The target is the NADH-quinone oxidoreductase subunit NuoE from the Bacteroidota/Chlorobiota group: MFSPENLNKIEELRKRYPTTQALVLPALWMAQEEFGCISQETMMYIAGLLNVPFGHVLGVVTFYTMFQQEPVGKRHLEVCTNVSCYLRGSAEIVKRLKDRLGIEPGETTPDRMWTLSEVECMGSCGTAPMMAIGEEYFENLTPTKVDEILSSMK

The starting design is an 88-residue minibinder: HSSSMSREELIELYREQFEAMSERMVQLMIDLYYFVKFLYEEIREKGGEEGKKRKRELKKFSRQFFRSMKRMVEEMFELYEELEERLR

The binder lies against a largely helical site. Its first helix covers target L13, Y17, L25, P26 and W29, beside the positive charges of target K9 and R16. Its second helix runs past target W29 and E33 to the stretch from target F63 to M66. All structures and binding effects described here are computed, not measured.

The first mutant combines K37M and F65I, and predicted affinity decreases relative to the starting design. Binder K37 rests on target Y17, and binder F65 on target Y64. The swaps remove a charge from the first helix and an aromatic ring from the second. Either could matter, but the mutant cannot be placed reliably, so its contacts are unknown.

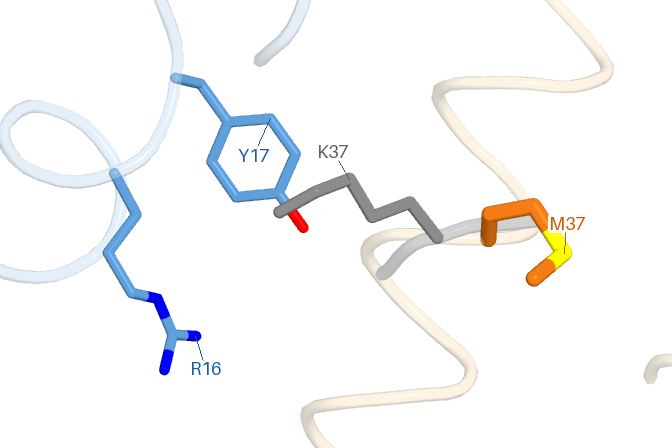
K37M overlaid on the earlier pose near target R16 and Y17, with the old side chain gray, the new one orange and target residues blue. These views use one predicted model apiece and draw its polar contacts as dashes; a bond that most other predictions lack is treated as absent in the text.

Introducing I30Y, L39I and F61L is predicted to be harmful. Binder I30 has no lasting target contact, whereas L39 touches target W29 and F61 sits against target L25, Y64 and M66. Leucine may fill that space less well than phenylalanine, although the modelled pose is too uncertain to show this.

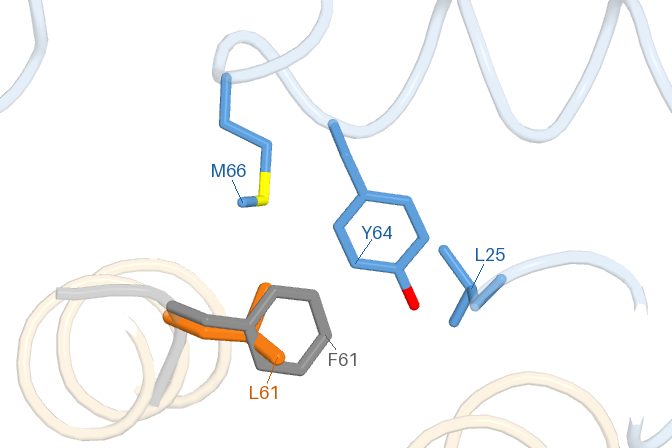
F61L overlaid on the earlier pose, with target L25, Y64 and M66.

With Y34K, F35Q and F38Y, predicted affinity decreases, again without a dependable pose. The three original rings form a nonpolar face on the first helix: Y34 meets target Y17, P18 and A22, F35 meets target L25, P26 and W29, and F38 meets target L13, P26 and W29. Each swap adds polarity, which plausibly suits this greasy surface poorly.

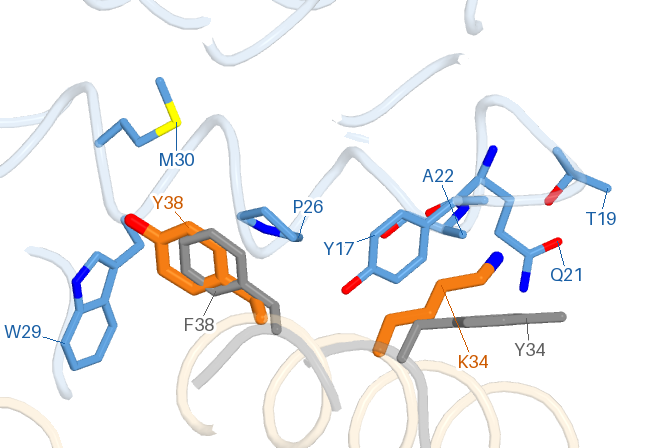
F38Y and Y34K overlaid on the earlier pose, with target Y17, A22, P26, W29 and their neighbors.

The combination of F38L, F61M and S68R is predicted to be tolerated, with no clear gain. Binder L38 keeps target L13 and P26 but loses W29, which binder M61 now reaches. Binder R68 adds a hydrogen bond to the backbone of target F63. The pose moves and the salt bridge from binder E42 to target K9 disappears, so gains and losses may cancel. The starting design remains the current lead.

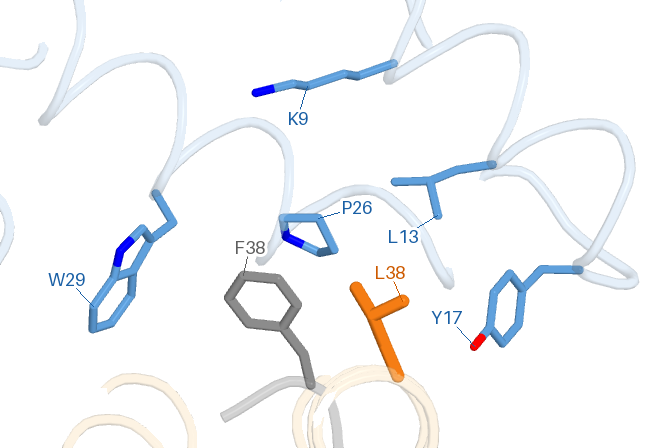
F38L with target K9, L13, Y17, P26 and W29.

Predicted affinity increases with S2P, M5L and L39M, and this mutant becomes the current lead. Positions 2 and 5, in the binder's N-terminal loop, make no sustained target contact before or after. Flexible M39 lies on target W29, as leucine did. Elsewhere, an unfavorable approach of binder E50 to target E33 vanishes, but so does a salt bridge from binder K60 to target E78. The contacts offer no clear explanation for the gain.

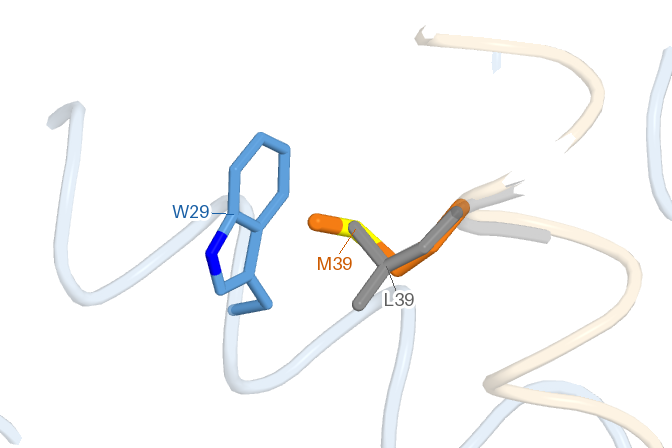
L39M beside target W29, with the old binder overlaid on the new pose.

Swapping in F35N, K37D and E42R is predicted to be severely damaging, and no reliable pose emerges. Asparagine replaces the ring that covers target L25, P26 and W29. Binder position 37, next to target Y17, turns short and acidic, while position 42, the partner of target K9, turns positive. Lost nonpolar packing and charge repulsion are both plausible causes.

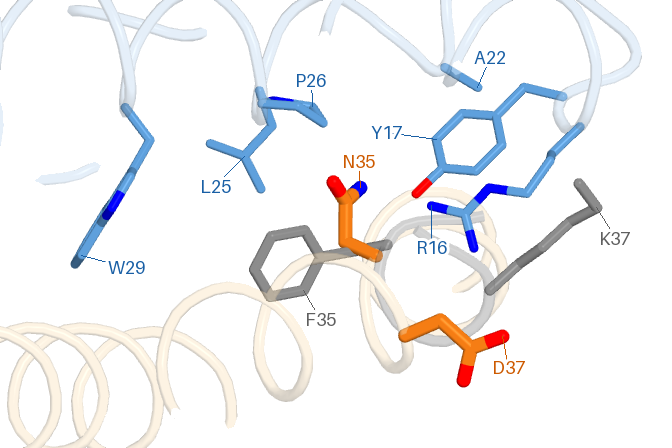
F35N and K37D with target R16, Y17, A22, L25, P26 and W29.

The pair Q64D and E82D is predicted to be advantageous and is carried forward. In the current lead, binder Q64 touches target Y64 and hydrogen-bonds to the backbone of target F63. Aspartate instead bonds to the backbones of target T65 and M66 and to the T65 side chain, while lying against target Y64 through M66. A short carboxylate is well suited to accepting hydrogen bonds from such a loop. Binder position 82 has no persistent contact in either form, making D64 the likelier contributor, though it is not tested alone.

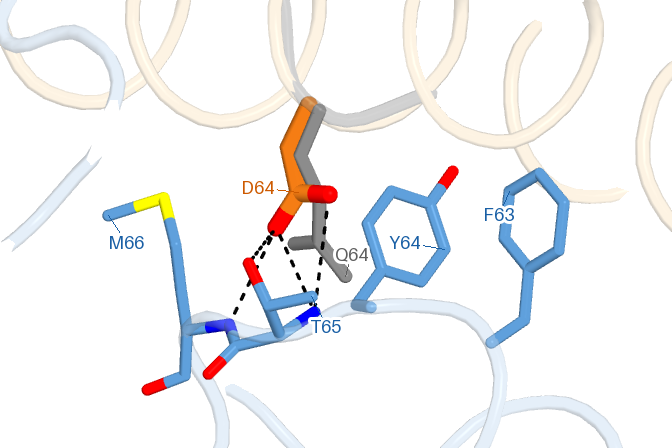
Q64D with target F63, Y64, T65 and M66, the old binder overlaid on the new pose.

When F61M is paired with D64P, predicted affinity decreases. Proline only grazes target T65 and M66, forfeits the aspartate's hydrogen bonds and may distort the second helix. Binder M61 contacts target Y64 and M66 but lacks the contacts F61 now makes with target W29 and F67. Since F61M appeared earlier in a tolerated mutant, the proline is the stronger suspect.

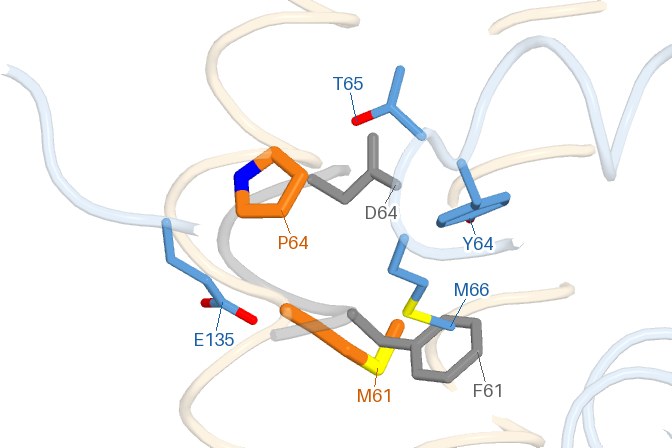
D64P and F61M with target Y64, T65, M66 and E135, the old binder overlaid on the new pose.

Together, K53R and R54I are predicted to be helpful, giving a new current lead. Previously, binder R54 both lay on target W29 and paired with target E33, while K53 had no stable partner. Now R53 supplies the salt bridge and I54 sits against the tryptophan. Dividing the work between a charged and a nonpolar side chain may suit these neighbors better. Binder F38 also gains target M30, although binder E57 loses a hydrogen bond to target W29.

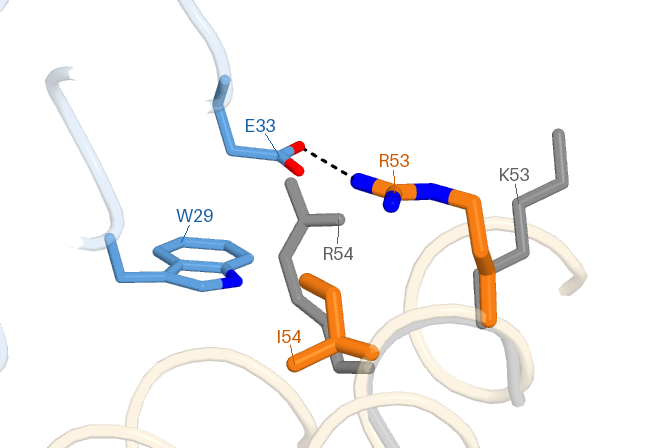
R54I and K53R with target W29 and E33, the old binder overlaid on the new pose.

Predicted affinity decreases sharply with F38M and R86E. Binder M38 retains target L13, P26 and the backbone hydrogen bond to target Y17, but no longer reaches target W29 or M30. Binder E86 escapes the arginine's repulsion from target R88, yet gives up its contact with target L87. The pose shifts, and binder E45 loses its salt bridge to target K9. Poorer packing at both swapped positions may contribute.

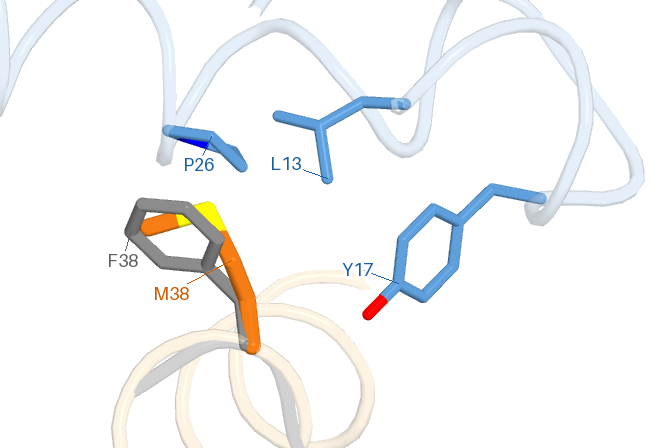
F38M with target L13, Y17 and P26, the old binder overlaid on the new pose.

A mutant carrying Q17L, F38A and R67W is predicted to be very harmful and cannot be positioned with confidence. In the current lead, binder Q17 touches target V83, and R67 only brushes target T65. Alanine is too small to span target L13, P26, W29 and M30 as binder F38 does. The resulting gap is a likely cause, although the other swaps cannot be excluded.

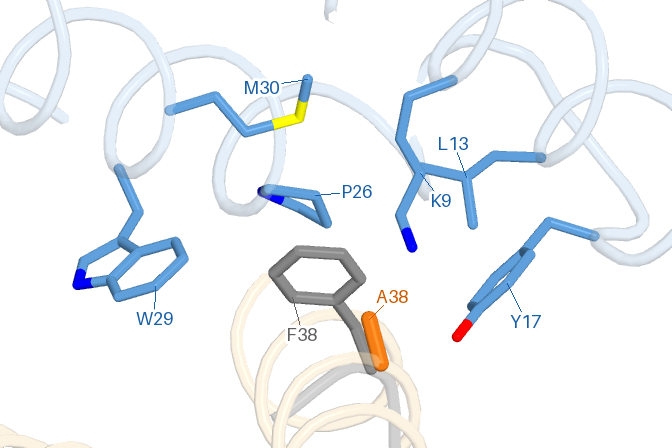
F38A overlaid on the earlier pose, with target K9, L13, Y17, P26, W29 and M30.

E41A with E45D brings a large decrease in predicted affinity. On the first helix, E41 forms a salt bridge with target R16 and a hydrogen bond with target Y17, and E45 pairs with target K9. Alanine can make neither bond, and aspartate keeps the charge with less reach. This suggests that the long acidic side chains matter, though the mutant's pose is unresolved.

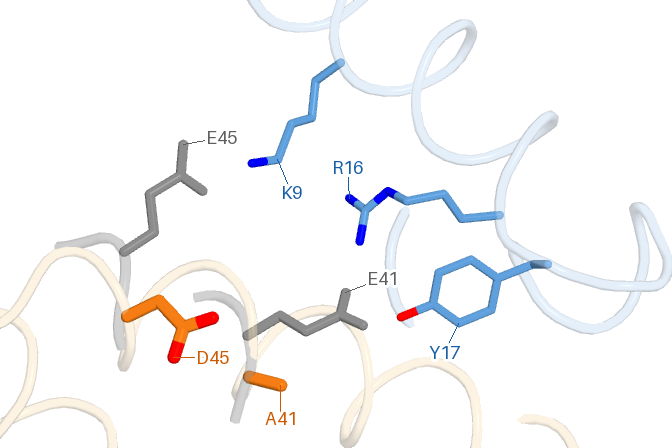
E41A and E45D overlaid on the earlier pose, with target K9, R16 and Y17.

For L10I, Y14F and F61Y, predicted affinity increases, and all three enter the current lead. Binder I10 settles against target L87, which leucine only skimmed. Binder F14 keeps the tyrosine's contacts with target V83 and L87, and dropping the hydroxyl may suit this nonpolar patch. Binder Y61 preserves the contacts with target W29, Y64, M66 and F67. Elsewhere, binder L13 gains target Y86, and hydrogen bonds form from binder Q17 to the target V83 backbone and from binder E57 to target W29. No single swap can be credited.

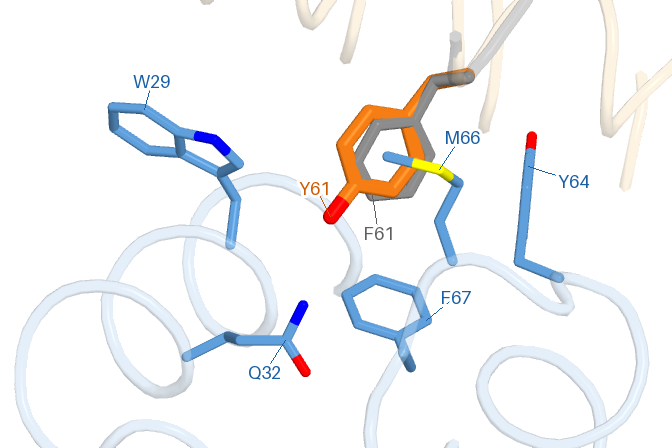
F61Y with target W29, Q32, Y64, M66 and F67.

The set R24Y, F38M and E45S is predicted to be highly damaging. Binder Y24 keeps the arginine's hydrogen bond to the backbone of target G59 and adds packing there. Binder M38 holds target W29 this time but again misses M30. Serine at binder position 45 abandons the salt bridge with target K9, and binder E41 loses its hydrogen bond to target Y17. The drop may reflect combined weakening along this stretch of the first helix.

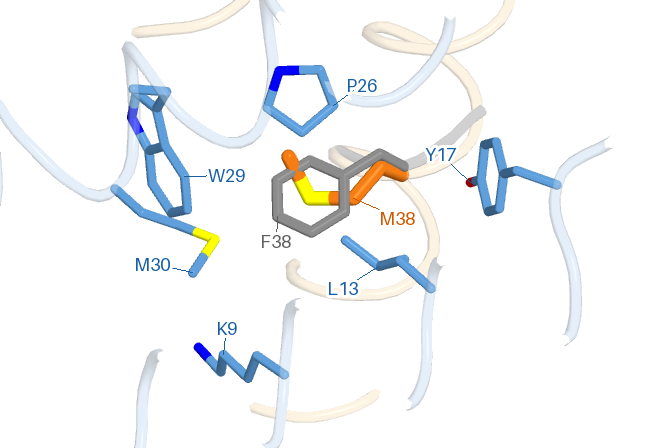
F38M with target K9, L13, Y17, P26, W29 and M30.

P2V, I54Q and E75M together are predicted to be harmful. Binder V2 touches target Y86 and L87, as the proline now does, and Q54 still lies on target W29. Binder M75 contacts target C121, which the glutamate scarcely reached, and binder Y61 gains a hydrogen bond to target Q32. These contacts do not explain the decrease, although a polar amide may be a poorer partner for the tryptophan than isoleucine.

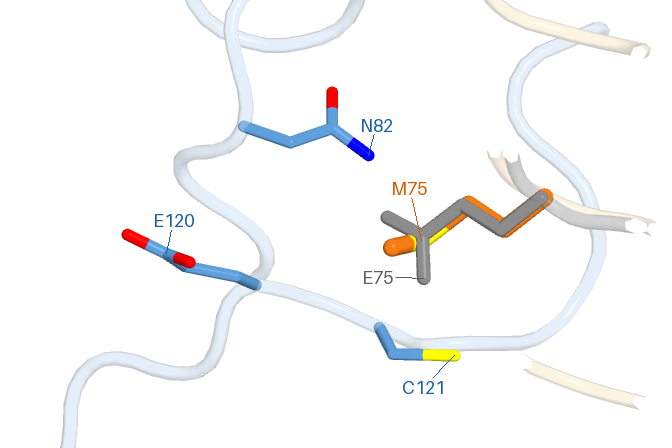
E75M with target N82, E120 and C121.

The best design overall carries S2P, M5L, L10I, Y14F, L39M, K53R, R54I, F61Y, Q64D and E82D. Its interface is modelled with confidence, and its predicted affinity is far above that of the starting design.

Its sequence is: HPSSLSREEIIELFREQFEAMSERMVQLMIDLYYFVKFMYEEIREKGGEEGKRIKRELKKYSRDFFRSMKRMVEEMFELYEDLEERLR

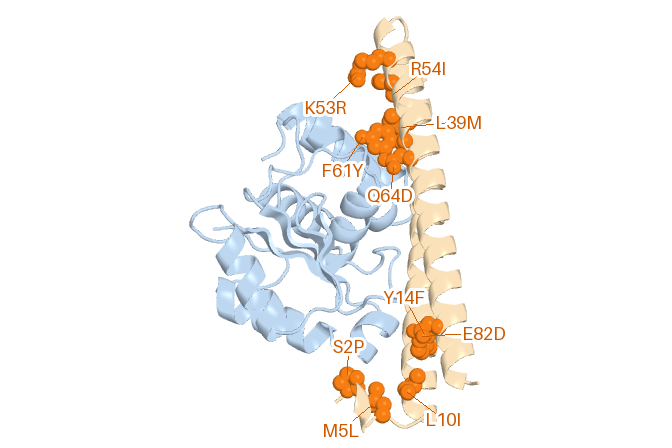
The final complex, with the target pale blue, the binder pale orange and side chains that differ from the start as orange spheres.

For this target, the predictions favor a broad nonpolar face with polar anchors at its edges, although the evidence comes from grouped swaps. Binder Y34, F35 and F38 cover the surface from target L13 to M30. Position 38 appears to need nonpolar bulk: phenylalanine persists, leucine is tolerated in one combination, and mutants with methionine, alanine or tyrosine fare worse. Binder M39, I54 and an aromatic residue at 61 surround target W29, while binder I10 and F14 cover the patch at target V83 and L87.

At the edges, the predictions favor glutamates at binder positions 41, 42 and 45 facing target R16 and K9, arginine at 53 facing target E33, and aspartate at 64 bonding to target T65 and M66. They argue against polar replacements at binder positions 34 and 35, proline at 64, and shortening, neutralizing or reversing the acidic side chains on the first helix.